Designing a minibinder for an Apea-like HEPN domain-containing protein from Nitrobacteraceae

Target sequence: MPTTATFHSWLGTLFGHSESQVLLLLDNKMALQFLVAWSLFESKCFAGYVRAPDIAQYAQRTAPSIGPAALRDAAAHFHARYQDRKRFENLMHGHKDQRLLALLGRPFDELTSEDRLFLLVFVVFRYRNNIFHGNKGVESWLFYREQIQICVQAMQILVSHAEQTTPTMKDEAA

Starting binder: MSEEEILEILVKNFERALKNIEDEDDDPNYRDSLFIYILAVIRVSSDDDTAKEYAEKLLKIYKKYFN

Modelled complex:
């Protein structure tokens, strides 16, 4: 790779980061994997753009055909994590969702597979929004490495499931 | 999936997010999003010319909506 010291420094200056922060963020494979995974997830599992109302419909149509064990631990992780009020406030960044609140208020073992999938995908969506809209600074990705990895793994499972049941035979431009 | 296909998906998803900005629930900070997408392009790209090409595509899209 040619010397890019001025390019990385320029990029940092443009966005308010030092060159060493740019290089540190470039080494953060989980955060960058999240962006790639989200892009594939949105393209293959949704109609190219995810809105909050789409998540309920996605969970309803997808839960019957996905293996319940594959996503159970991911959903359980986030259900347990967001029993903590401060963590939940940080996730939602001022937004409210009545269904998510209701599901967090119930024991995880009482949730249906559809409920668990909804909870999981909604959390992944909130991570995407917090990252994509700047609600959490780019540096905060370093604090959420475990959660981002769980999100990436969940999306990989969902994309793989979509590839197995709805092949990527649609090569037409949209 | 090829490197080029991944890069095209990243650009398309960024542009789609900007086209739907009025439908977003959050206060947008697409400048931070542009930065993150450029970092992803750099990590995915096999050489500097490819990385520069796709970073410039992202910048052009961003400036279309914010400059």
């Amino acid at each position: 790779m040619p010397t890019t010291a001025t390019f990385h420094s320029w990029l940092g200056t443009l966005f308010g980061h030092s060159e060493s922060q740019v290089l540190l963020l470039l080494d953060n494979k989980m955060a960058l994997q999240f962006l790639v995974a989200w892009s594939l997830f949105e393209s293959k599992c949704f109609a190219g753009y995810v809105r909050a109302p789409d998540i309920a419909q996605y969970a309803q149509r997808t839960a019957p055909s996905i293996g319940p064990a594959a996503l159970r631990d991911a959903a359980a992780h986030f259900h347990a994590r967001y029993q903590d009020r401060k963590r939940f406030e940080n996730l939602m960044h001022g937004h409210k969702d009545q269904r998510l609140l209701a599901l967090l208020g119930r024991p995880f073992d009482e949730l249906t597979s559809e409920d668990r999938l909804f909870l999981l995908v909604f959390v992944v969506f909130r991570y995407r929004n917090n990252i994509f809209h700047g609600n959490k600074g780019v540096e905060s990705w370093l604090f959420y490495r475990e959660q981002i990895q769980i999100c990436v793994q969940a999306m990989q499972i969902l994309v793989s499931h979509a590839e197995q049941t709805t092949p990527t035979m649609k090569d037409e431009a949209a | 999936m090829s490197e080029e296909e991944i890069l095209e998906i990243l650009v398309k998803n960024f542009e789609r997010a900007l086209k739907n900005i009025e439908d977003e629930d959050d206060d947008p900070n697409y400048r931070d999003s542009l930065f993150i997408y450029i970092l992803a392009v750099i990590r995915v790209s096999s050489d500097d010319d490819t990385a520069k090409e796709y970073a410039e595509k992202l910048l052009k899209i961003y400036k279309k909506y914010f400059n």

Every structure and binding outcome here is computed, not measured by experiment.

1. Q: Does the R31Q+L34M+L59W binder gain or lose affinity? A: It is predicted to lose affinity, so the starting design stays. The substitutions lie in helices 2 and 3, but neither design docks convincingly, so contacts cannot explain the loss.

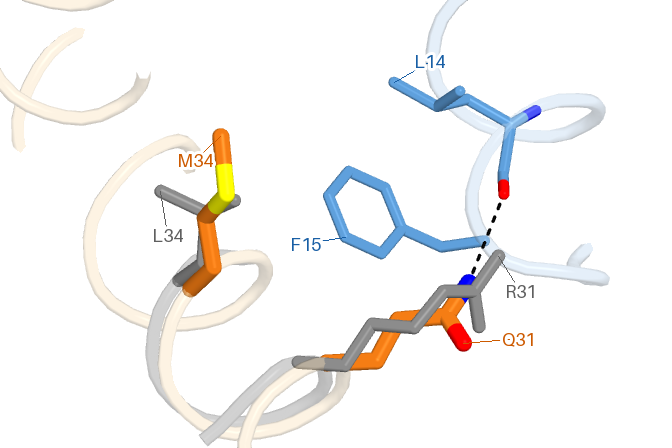
R31Q and L34M by target L14 and F15, with old side chains gray, new ones orange and target residues blue. In every panel, a dashed line is a polar contact in that particular model; the discussion ignores those that don't recur across predictions.

2. Q: Is E24L worth synthesizing for tighter binding? A: Probably not; predicted binding is about unchanged, and the substitution is dropped. A loop acid becomes hydrophobic, but the binder's placement remains uncertain.

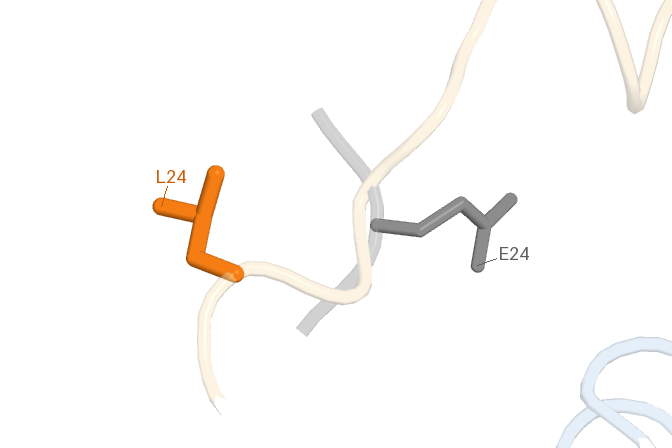
E24L, with the old binder overlaid on the new pose and no target residue close enough to draw.

3. Q: Good or bad for binding: F35Y+L39N? A: Bad, by prediction, and the starting design stays. Both substitutions make helix 2 more polar, though there is still no reliable binding mode to interpret.

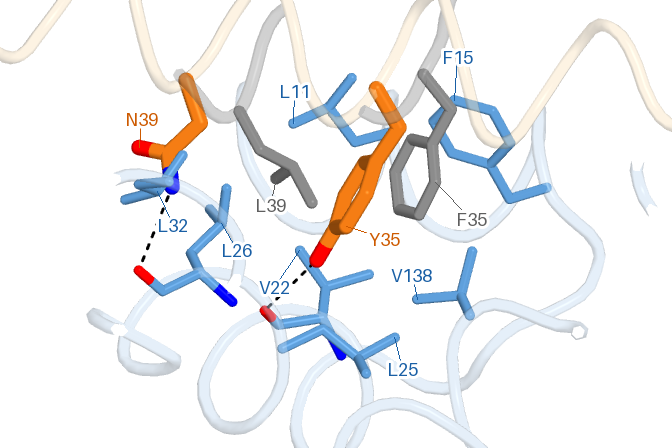
F35Y and L39N with target residues including L11, F15, L25 and L26.

4. Q: Does R16N+I42T raise or lower affinity? A: Predicted affinity rises, making this the best design so far. The binder now docks convincingly. N16 in helix 1 hydrogen bonds to the backbone of target G48, and T42 in helix 2 rests against target F7 and L26. Smaller side chains may ease the fit, but neither substitution can be credited alone.

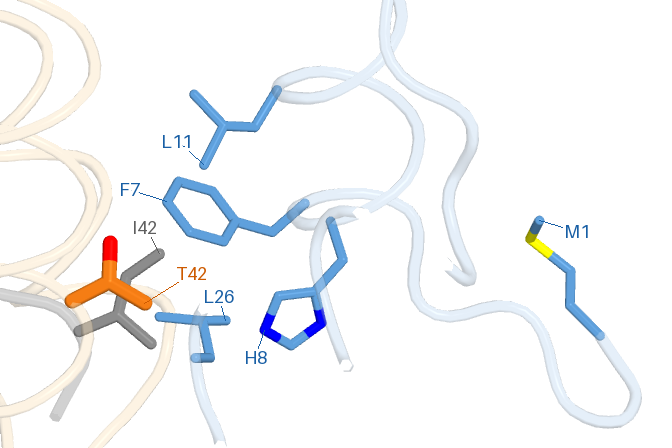
I42T with target M1, F7, H8, L11 and L26.

5. Q: Would N20H+E24G+K52R be worth making? A: No, it is predicted to bind far worse and is discarded. In the best design so far, N20 in helix 1 hydrogen bonds to target R51, and K52 in helix 3 lies against target F7. Loop residue E24 forms a salt bridge with target R128 and hydrogen bonds to target Y49 and H133. Glycine cannot supply those side-chain bonds, which may be one reason the docking becomes uncertain again.

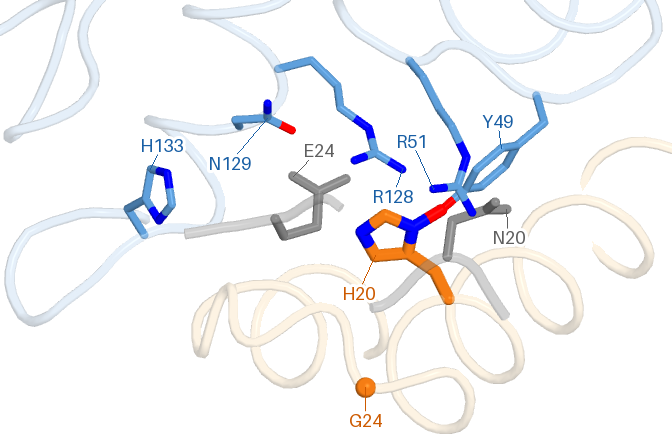
N20H and E24G with target Y49, R51, R128, N129 and H133.

6. Q: Is E24W+R31K+D32Q good or bad for binding? A: Good, in the prediction, and all three carry forward. W24 gives up the glutamate's polar bonds but still lies against target H133. In helix 2, K31 keeps contact with target F15 while losing a hydrogen bond to target L14's backbone. Where D32 only grazed target G134, Q32 hydrogen bonds to the backbone of target K136 and contacts G137 and V138. Glutamine's longer reach may help, although its share is unknown.

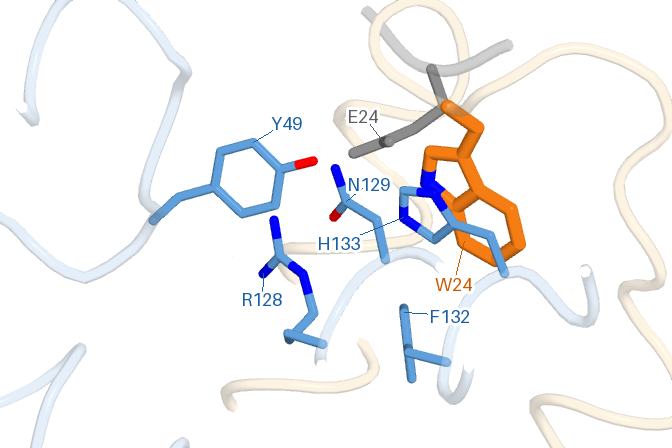
E24W with target Y49, R128, N129, F132 and H133.

7. Q: Does N20M+D27T+P28A gain or lose affinity? A: Neither; computed affinity is about the same, so the set is not kept. M20 stays against target Y49 but loses the hydrogen bond to target R51. In the binder's loop, T27 and the backbone of A28 gain hydrogen bonds to target N135. The gains and losses may cancel.

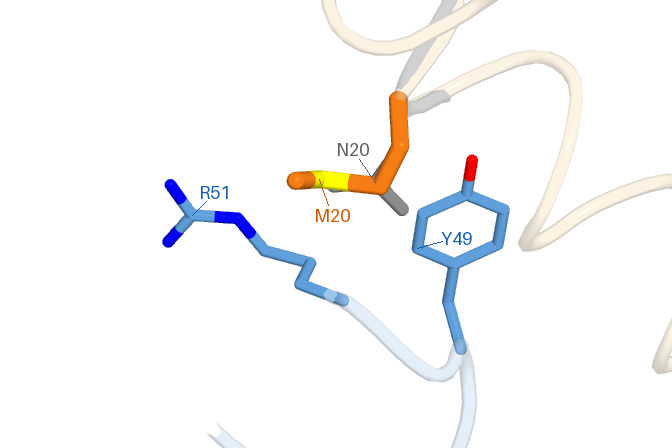
N20M with target Y49 and R51.

8. Q: Is W24L+D48E worth synthesizing? A: No, it is expected to bind worse and is set aside. L24 touches target F132 as well as H133, and E48 in helix 3 contacts target F7 just as D48 did. Binder D23 loses touch with target Y49, but other contacts appear, leaving no clear explanation.

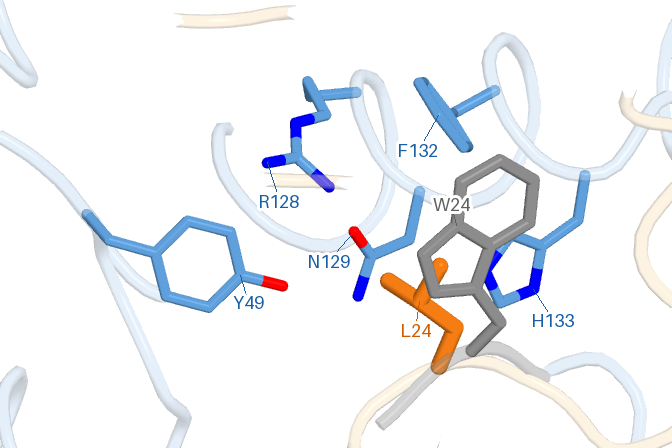
W24L with target Y49, R128, N129, F132 and H133.

9. Q: Good or bad for binding: N13S? A: Good, as modelled, and this becomes the best design so far. N13 in helix 1 hydrogen bonded to target S39, including its backbone. The shorter S13 bonds to both S39 and target E42, while binder I9 gains contact with target L40. A compact hydroxyl side chain seems to suit this polar spot.

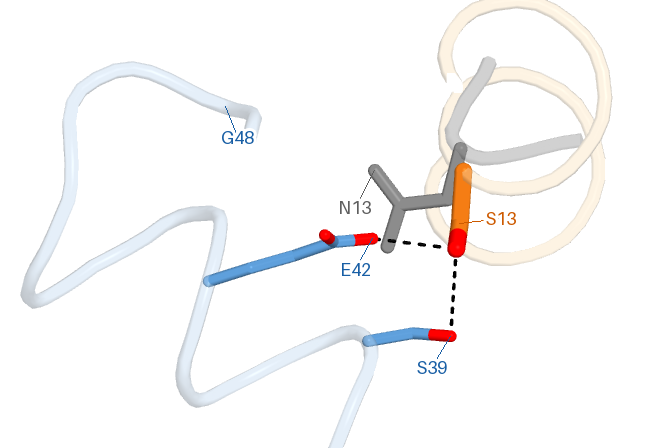
N13S with target S39, E42 and G48.

10. Q: Does A17K strengthen or weaken binding? A: It weakens predicted binding and is dropped. A17 in helix 1 only brushes target Y49. K17 gains a hydrogen bond to target H133 but brings a positive charge close to target R128, and binder D25 loses its bond to target H95. Added bulk and charge repulsion may both contribute.

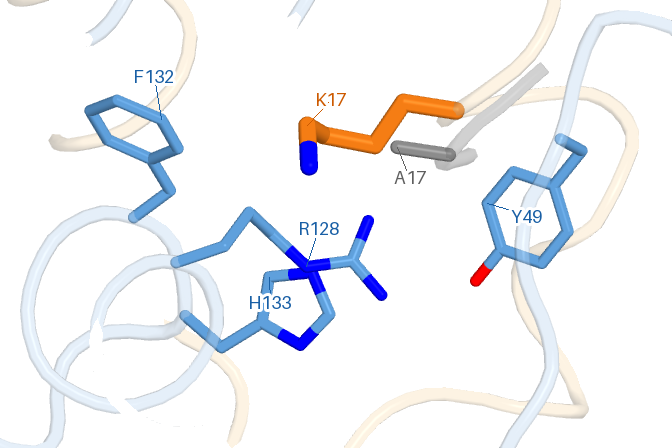
A17K with target Y49, R128, F132 and H133.

11. Q: Would Q32E+F35Y+I36T be worth making? A: No, predicted binding is worse, and none is kept. In helix 2, E32 trades a hydrogen bond to target K136's backbone for one to V138's. Y35 retains the phenylalanine's contacts and adds a hydrogen bond to target H17. T36 keeps target F132 and W141 but loses I131 and V138. Added polarity may suit this hydrophobic surface poorly, though no single cause is isolated.

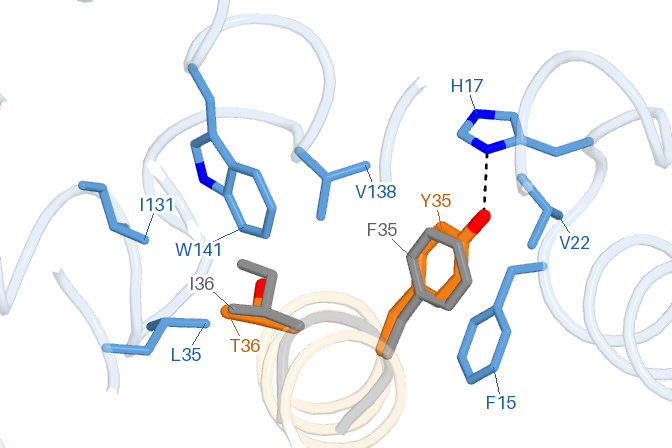
F35Y and I36T with target residues including F15, H17, I131, V138 and W141.

12. Q: Is W24N+F35T good or bad for binding? A: Very bad, by prediction, so it is discarded. N24 loses target H133 and finds no stable partner. F35 nestled among target L11, F15, H17, L25 and V138, whereas T35 reaches only F15. Salt bridges from binder D23 and D25 to target R51 and R126 also vanish. Removing two large aromatic side chains probably leaves the surfaces poorly matched.

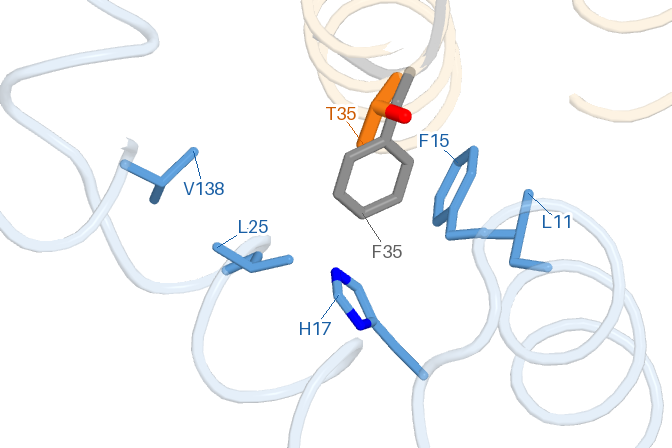
F35T with target L11, F15, H17, L25 and V138.

13. Q: Does R43Y gain or lose affinity? A: It gains predicted affinity and is carried forward. R43 in helix 2 contacted target L26 and L32 and hydrogen bonded to L26's backbone, but sat near the positive target K29. Y43 lies against target K29, L32 and Q33 and hydrogen bonds to Q33. The neutral ring likely removes repulsion while offering a broad packing surface.

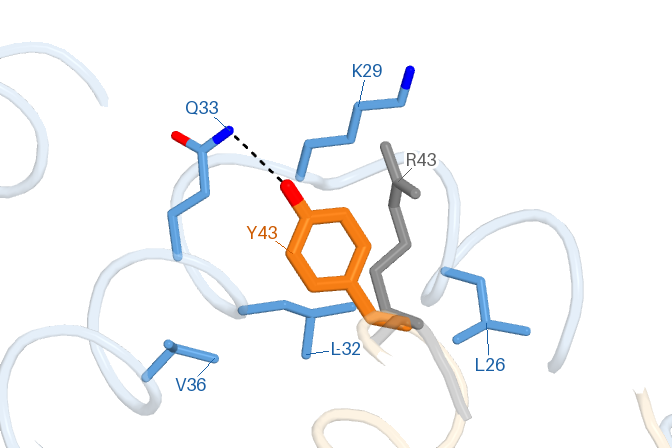
R43Y with target L26, K29, L32, Q33 and V36.

14. Q: Is A17V worth synthesizing? A: No, it is expected to bind worse, so alanine stays. V17 gains contact with target F132, but binder D25 loses its salt bridge to target R126 and its hydrogen bond to target N135. Since lysine also fared worse, extra bulk here may disturb the binder's neighboring loop.

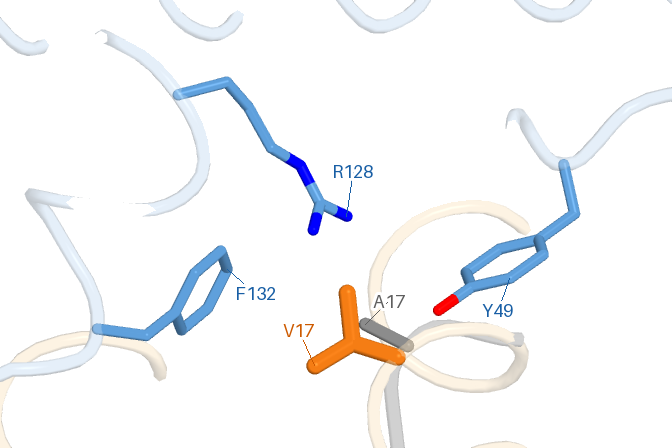
A17V with target Y49, R128 and F132, the old binder overlaid on the new pose.

15. Q: Good or bad for binding: Y43T? A: Very bad, as computed, and tyrosine stays. T43 only skims target L26 and L32, losing the ring's packing and its hydrogen bond to target Q33. Threonine is neutral too, so avoiding positive charge appears insufficient: this position also seems to need reach.

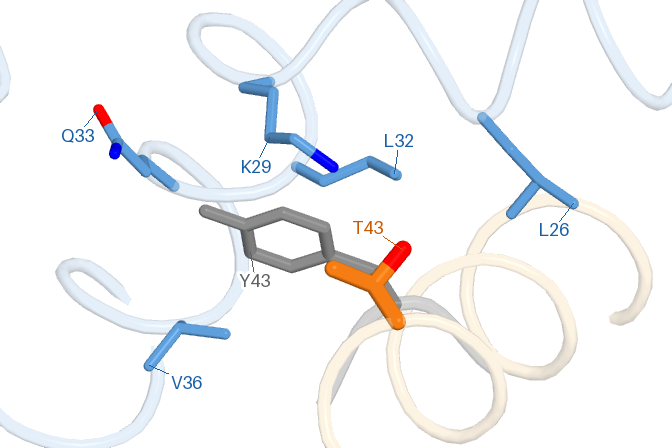
Y43T with target L26, K29, L32, Q33 and V36.

The overall best is design 13, which carries N13S+R16N+E24W+R31K+D32Q+I42T+R43Y. It docks confidently and is predicted to bind far better than the starting design.

Final binder: MSEEEILEILVKSFENALKNIEDWDDDPNYKQSLFIYILAVTYVSSDDDTAKEYAEKLLKIYKKYFN

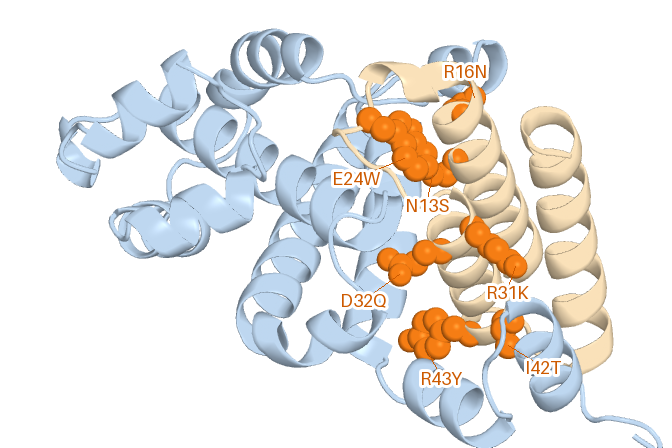
The final complex, with the target pale blue, the binder pale orange and side chains that differ from the start as orange spheres.

What does this target want? The predictions favor a hydrophobic face on binder helix 2, with F35, I36, I38 and L39 covering target L11, F15, L25, L26, I131, V138 and W141. The clearest single-position preferences are a large, neutral aromatic at binder 43, a small hydroxyl side chain at 13 and alanine at 17.

Around that core, the favored design uses the amides N16, N20 and Q32 for hydrogen bonds and the acids D23 and D25 to pair with target R51 and R126. Binder W24 lies against target H133 and binder T42 against target F7 and L26, though both arrived alongside other substitutions.

The predictions disfavor bulk at binder 17, a short side chain at 43, and positive charge near target K29 or R128. With less certainty, since those substitutions came in groups, they also disfavor shrinking binder W24 or F35, or making the hydrophobic face more polar.